The target is a DUF1573 domain-containing protein from Alistipes: MNRAAGLLAAALLLAWPAPARKPAPGDGPAESRGALLRMDTVSHDFGDVPRRGGDLVWEFGYRNEGDVPLVLTRVVTSCTCLKTDYSRRPVEPGGRGTIRVIYEPHKNEPGAFSKVIQVYSNSADGRHVLSVRGNSIENNEL

The starting design is a 66-residue minibinder: GEMRFIKYAPDIDVWIWRNKKGLYYLYIVFIEGDEFEVYIYPGIPSESEIEAVIQEAKRIYEEKRQ

The site consists mostly of loops, where target Val68, Pro69, Val71, Pro90 and Pro93 offer a nonpolar surface alongside the charged Arg88, Arg89 and Glu92. The binder meets it mainly with side chains from its four strands. All structures and binding effects here are computed predictions, not experimental measurements.

Each candidate makes substitutions in the parent, the best binder so far.

## Candidate 1: the N-terminus

What does G1Y/L23Q do to the starting design?

Prediction: It underperforms badly in silico. Binder Gly1 only grazes target Glu92, whereas Tyr1 lies against Glu92 and Pro93. Binder position 23 stays marginal. Elsewhere, binder Lys21 and Tyr27 lose target Pro29 and Pro90, respectively, which may outweigh the added packing.

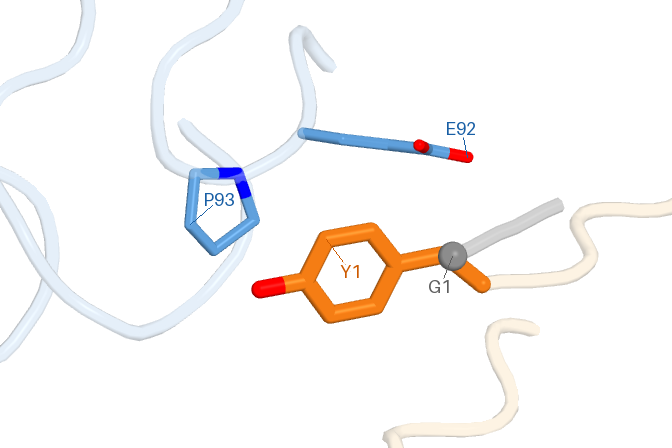
G1Y beside target Glu92 and Pro93, with the old side chain gray, the new one orange and target residues blue. Each close-up shows one of several predicted models, with close polar atoms joined by dashes; the text counts only contacts that most of the models share.

## Candidate 2: the third strand

How does Y27F/I31P fare?

Prediction: The modelled interface deteriorates. Binder Phe27 keeps the ring contacts with target Pro69, Val71 and Pro90 but loses the hydrogen bond to the Pro69 backbone. Binder Pro31 gives up isoleucine's packing and backbone hydrogen bond with target Arg88. Proline lacks an amide hydrogen and suits strands poorly, making it a plausible cause.

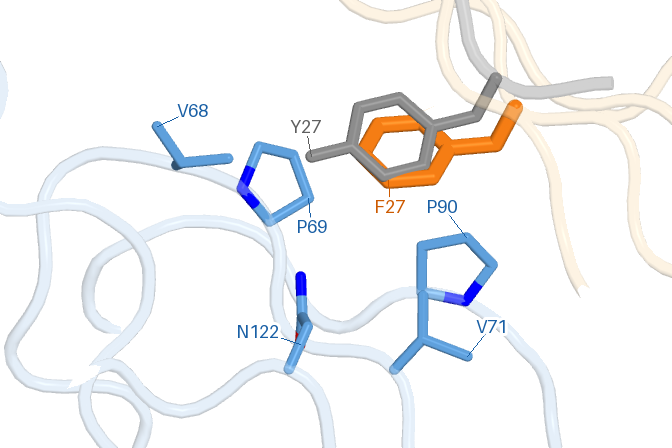
Y27F among target Val68, Pro69, Val71, Pro90 and Asn122.

## Candidate 3: a ring and a charge

What if the pair is Y27F/E37H instead?

Prediction: This candidate outperforms the parent in silico and replaces it. Binder Phe27 again keeps its packing without the hydrogen bond, while His37 loses glutamate's salt bridge to target Lys22. The pose shifts, bringing binder Phe36 against target Tyr86 and Arg88. Both polar contacts seem dispensable, which strengthens the suspicion of I31P, although neither substitution here earns the credit alone.

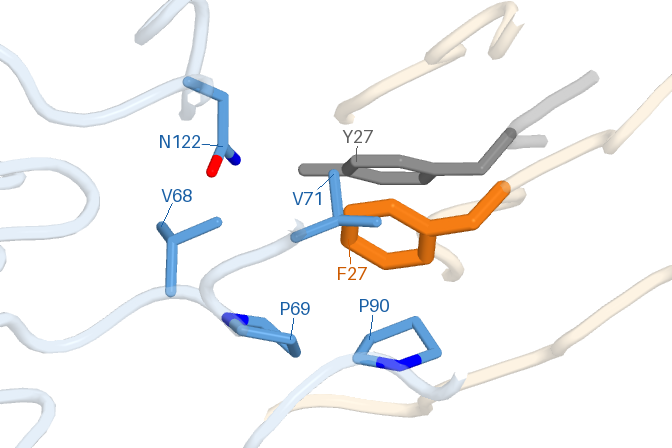
Y27F facing target Pro69, Val71 and Pro90.

## Candidate 4: a loop and a strand

Does K21R/V29Y help or hurt the new parent?

Prediction: The pair is predicted to diminish binding. Binder Arg21 just reaches target Pro29. Binder Tyr29 packs against and hydrogen-bonds to target Arg88, which valine only brushed. However, in the shifted pose binder Phe36 loses target Tyr86, and binder Val38 loses target Val71 and Thr73, perhaps costing more than is gained.

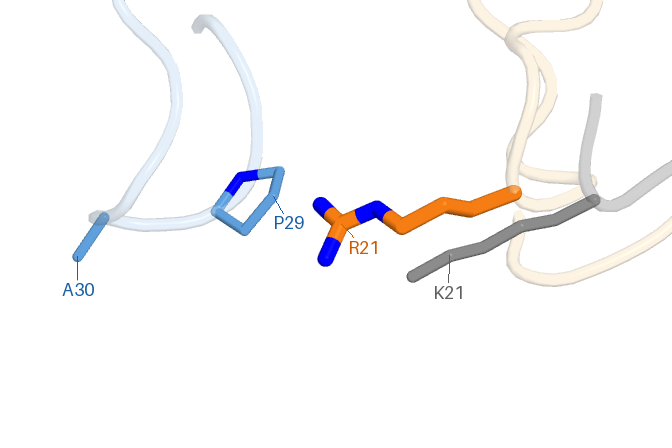
K21R near target Pro29 and Ala30.

## Candidate 5: basic loop residues

What should we expect from K21R/G43K?

Prediction: The modelled interface deteriorates sharply. Binder Arg21 now rests on target Pro29, while binder Lys43 loses glycine's faint contact with target Arg21. Binder Phe36 leaves target Tyr86 and Arg88. Both candidates carrying K21R therefore disturb that ring's packing, though neither isolates the substitution.

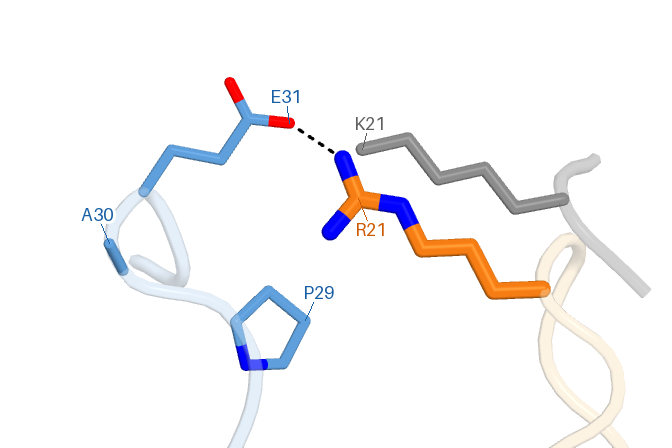
K21R alongside target Pro29, Ala30 and Glu31.

## Candidate 6: tyrosine and glutamate

Where does V29Y/P45E leave the design?

Prediction: It is predicted to boost binding, and this candidate becomes the parent. Binder Tyr29 replaces valine's glancing contact with packing against target Arg88 and a hydrogen bond to its backbone. Binder position 45 has no steady contact before or after. Unlike in candidate 4, binder Phe36 and Val38 keep their partners, which may let the added ring pay off.

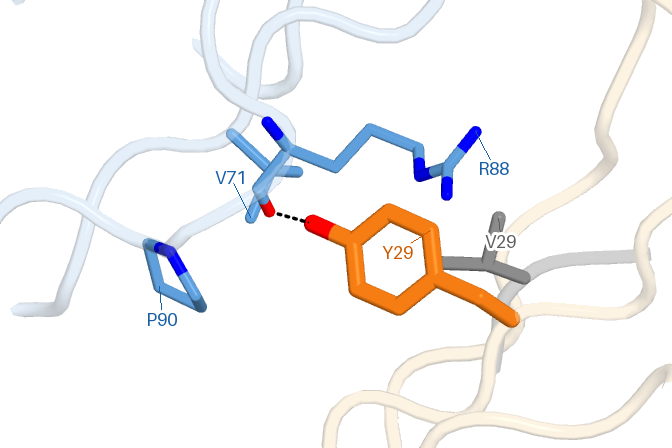
V29Y with target Val71, Arg88 and Pro90.

## Candidate 7: histidine in the second strand

What follows from G1K/W15H?

Prediction: The candidate underperforms in silico. Binder His15 contacts target Arg89 and Pro90 as tryptophan did, and binder Lys1, like glycine, only skims target Glu92. A smaller, more polar ring may cover this patch less well. Binder Phe36 also loses target Tyr86.

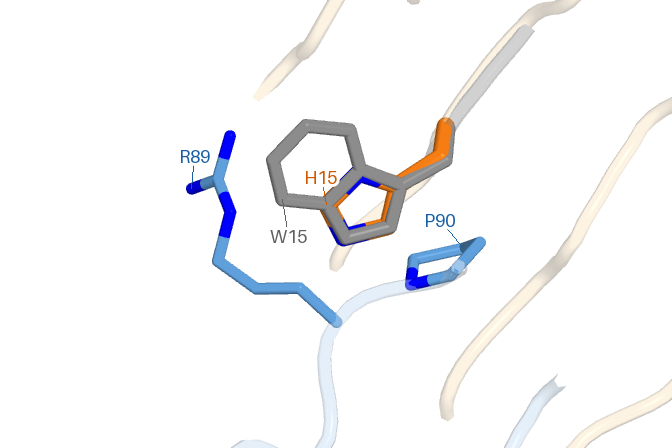
W15H at target Arg89 and Pro90, with the old binder laid onto the new pose.

## Candidate 8: tyrosine in the second strand

And G1S/W15Y, at the same positions?

Prediction: The modelled interface holds about level, so the parent stays. Binder Tyr15 retains target Arg89 and Pro90, while binder Ser1 makes no steady contact. Tyrosine may replace tryptophan better than histidine does, though position 1 differs too. Binder Phe36 again loses target Tyr86, so that loss alone seems insufficient to explain the earlier declines.

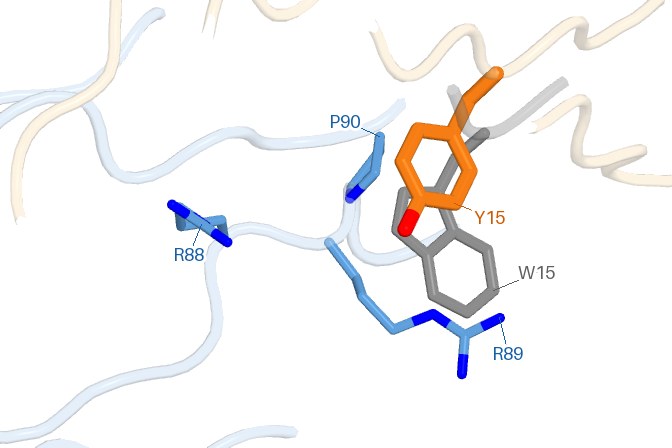
W15Y beside target Arg88, Arg89 and Pro90.

## Candidate 9: acids in the sheet

How does the complex respond to W17E/Y29D?

Prediction: Binding is predicted to diminish greatly. In the parent, binder Trp17 covers target Pro69 and Pro93, and binder Tyr29 holds target Arg88. The candidate cannot be placed with confidence, so its contacts are unknown. Small acids probably cannot replace the ring surfaces, and binder Glu17 might also repel target Asp67 and Glu92.

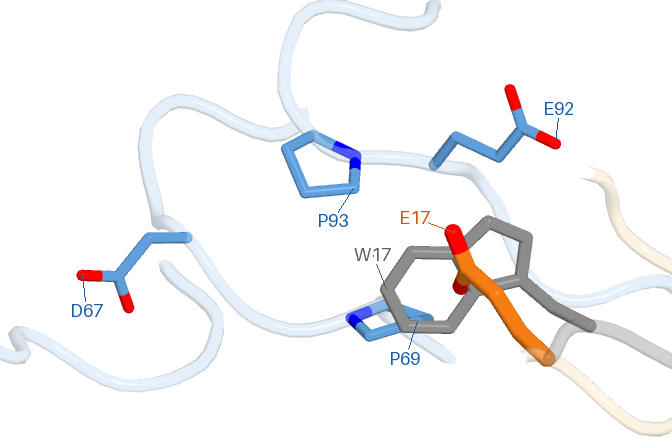
W17E with target Asp67, Pro69, Glu92 and Pro93.

## Candidate 10: surface charges

What comes of K20N/E32D/H37E/S48E?

Prediction: The modelled interface improves, and all four substitutions carry forward, including the return to binder Glu37. None of these positions touches the target steadily, before or after, so direct contacts do not explain the gain. The pose shifts and the binder becomes more negative, which might suit the site's arginines.

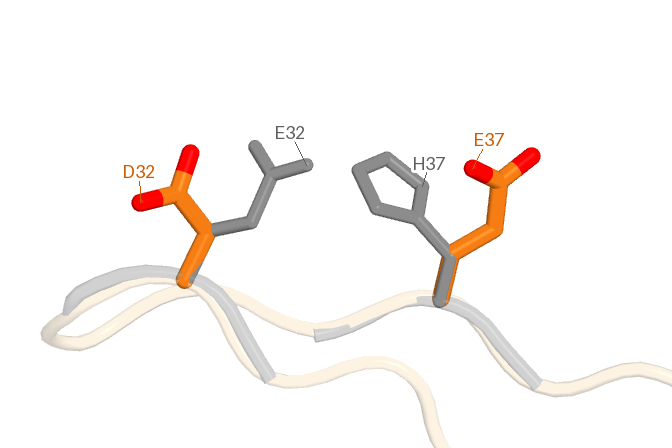
H37E and E32D, with the old binder laid onto the new pose and no target residue close enough to draw.

## Candidate 11: aromatic positions

How does W17Y/Y29E/F36Q/Y41W compare with this parent?

Prediction: It underperforms by a wide margin in silico. Binder Glu29 forms a salt bridge and Gln36 a hydrogen bond with target Arg88, while binder Trp41 gains target Pro23. Yet binder Tyr17 loses target Val68, binder Gln36 loses target Thr73 and Tyr86, and binder Ile31 leaves target Arg88. The new polar contacts apparently cannot compensate for lost packing.

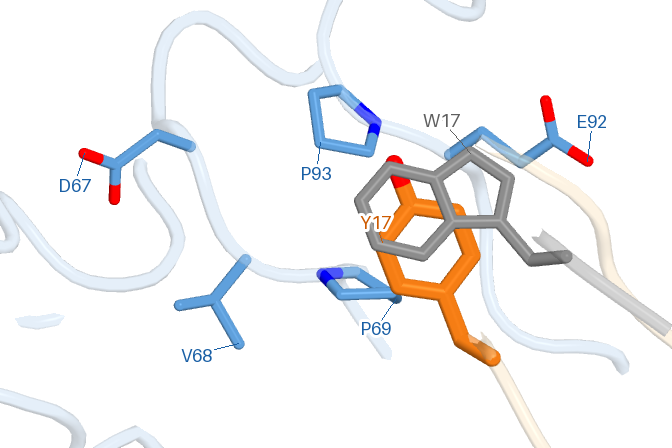
W17Y near target Val68, Pro69, Glu92 and Pro93.

## Candidate 12: strand and helix

What is the effect of V38F/E56I?

Prediction: The modelled interface deteriorates severely. Binder Phe38 contacts only target Thr73, as valine did, and helix position 56 stays out of contact. As the pose shifts, binder Ile31 loses target Arg88 and binder Phe36 loses target Tyr86. The larger ring may displace its neighbours, though the helix substitution could also matter.

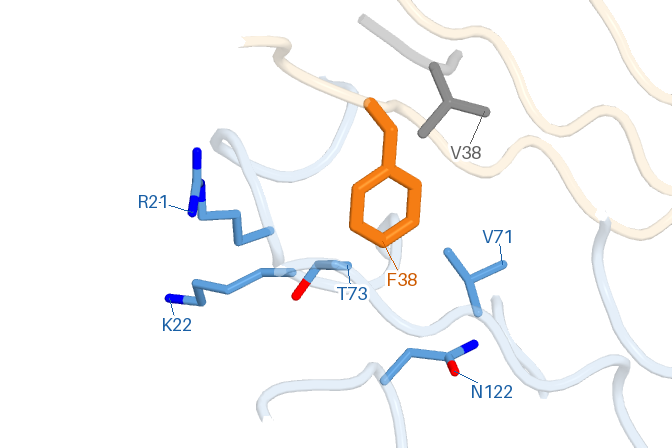
V38F among target Arg21, Lys22, Val71, Thr73 and Asn122.

## Candidate 13: larger side chains

What happens with I31W/F36W/V38Y/V53Y?

Prediction: Together they are predicted to diminish binding. Binder Tyr38 adds target Val71 and Arg88 to its Thr73 contact, but binder Trp31 loses target Arg88, and binder Trp36 loses target Thr73 and Tyr86. Binder position 53 remains off the interface. Added bulk seems to redistribute the packing without improving the fit.

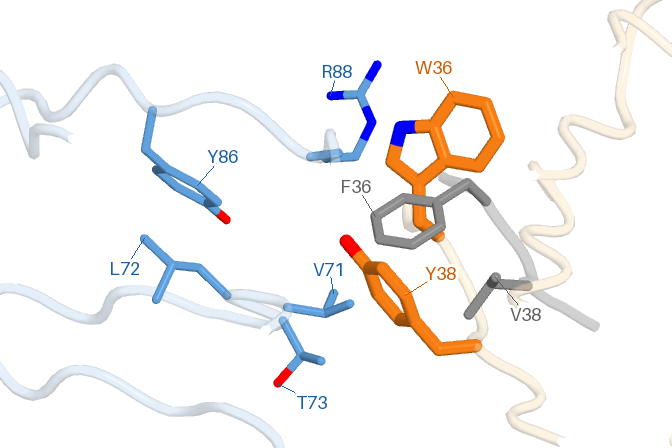
V38Y and F36W by target Val71, Thr73, Tyr86 and Arg88.

## Candidate 14: scattered positions

Which way does E2V/D13Q/Y29V/V53L move the design?

Prediction: It underperforms the parent in silico. Target Arg88 loses its salt bridge with binder Asp13, the ring and hydrogen bond of binder Tyr29, and its contact with binder Ile31. Binder position 2 remains peripheral, and Leu53 picks up target Arg21. Stripping partners from target Arg88 is the likeliest explanation.

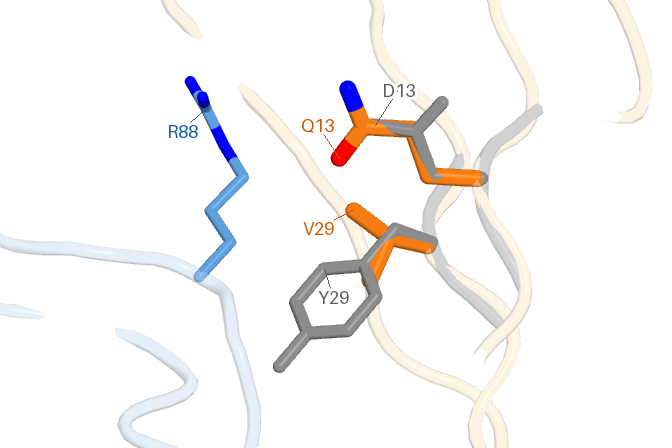
Y29V and D13Q around target Arg88, with the old binder laid onto the new pose.

## Candidate 15: two tyrosines

What do we get from Y29F/Y39Q?

Prediction: Expected binding is essentially unchanged, and the parent is kept. Binder Phe29 loses the hydrogen bond to the target Arg88 backbone but still packs against that residue and adds target Val71. Binder Gln39 brushes target Pro25, where tyrosine had no steady contact. At position 29, the ring appears to matter more than the hydroxyl.

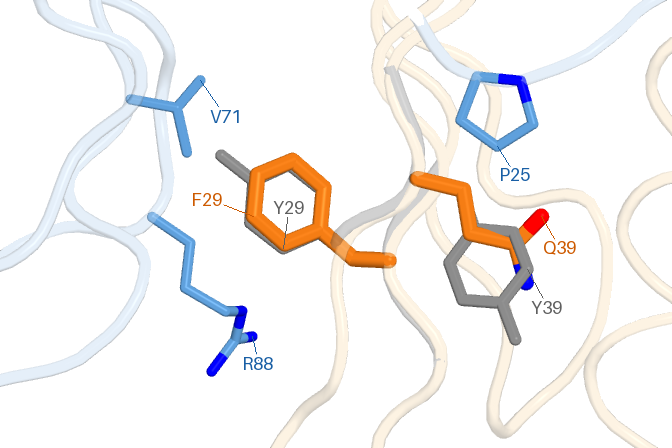
Y29F and Y39Q with target Pro25, Val71 and Arg88, the old binder laid onto the new pose.

## Candidate 16: small polar side chains

How does D11N/A52S perform?

Prediction: It roughly matches the parent in silico and is not carried forward. Neither binder position, one in a loop and one in the helix, contacts the target steadily before or after. That fits a neutral result, although the pose shifts.

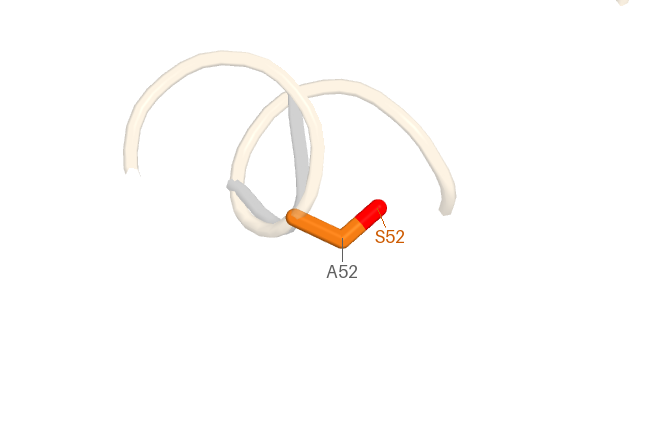
A52S, with the old binder laid onto the new pose and no target residue close enough to draw.

## What the target wants

The best design is candidate 10, which carries K20N/Y27F/V29Y/E32D/P45E/S48E relative to the start: GEMRFIKYAPDIDVWIWRNNKGLYYLFIYFIDGDEFEVYIYPGIESEEEIEAVIQEAKRIYEEKRQ

It far outperforms the starting design in silico, and its interface is predicted with confidence.

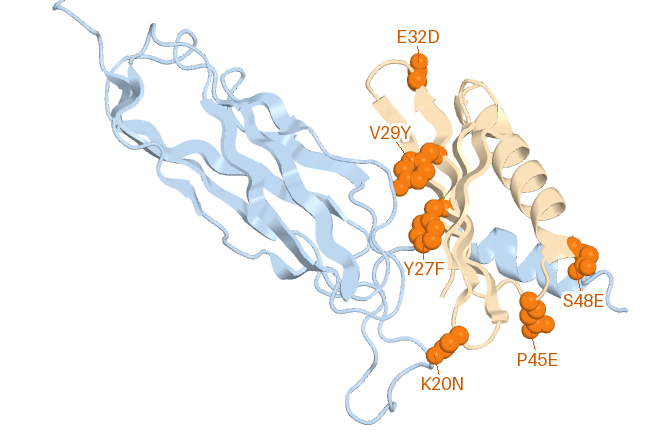
The final complex, with the target pale blue, the binder pale orange and side chains that differ from the start as orange spheres.

The predictions favor an aromatic sheet face over the target's prolines and valines. Binder Trp17 covers target Val68, Pro69, Glu92 and Pro93, and binder Phe27 covers target Pro69, Val71 and Pro90, with binder Met3 and Tyr25 alongside. Tryptophan or tyrosine at binder position 15 suits target Arg89 and Pro90.

They also favor surrounding target Arg88 with binder Asp13, tyrosine or phenylalanine at 29, Ile31 and Phe36, while a compact Val38 rests on target Thr73. A more acidic surface away from the interface may help.

Because the substitutions come in groups, these preferences are inferences. The predictions argue against trading the central rings for acids or smaller polar groups, putting proline in the third strand, or enlarging binder positions 31, 36 and 38.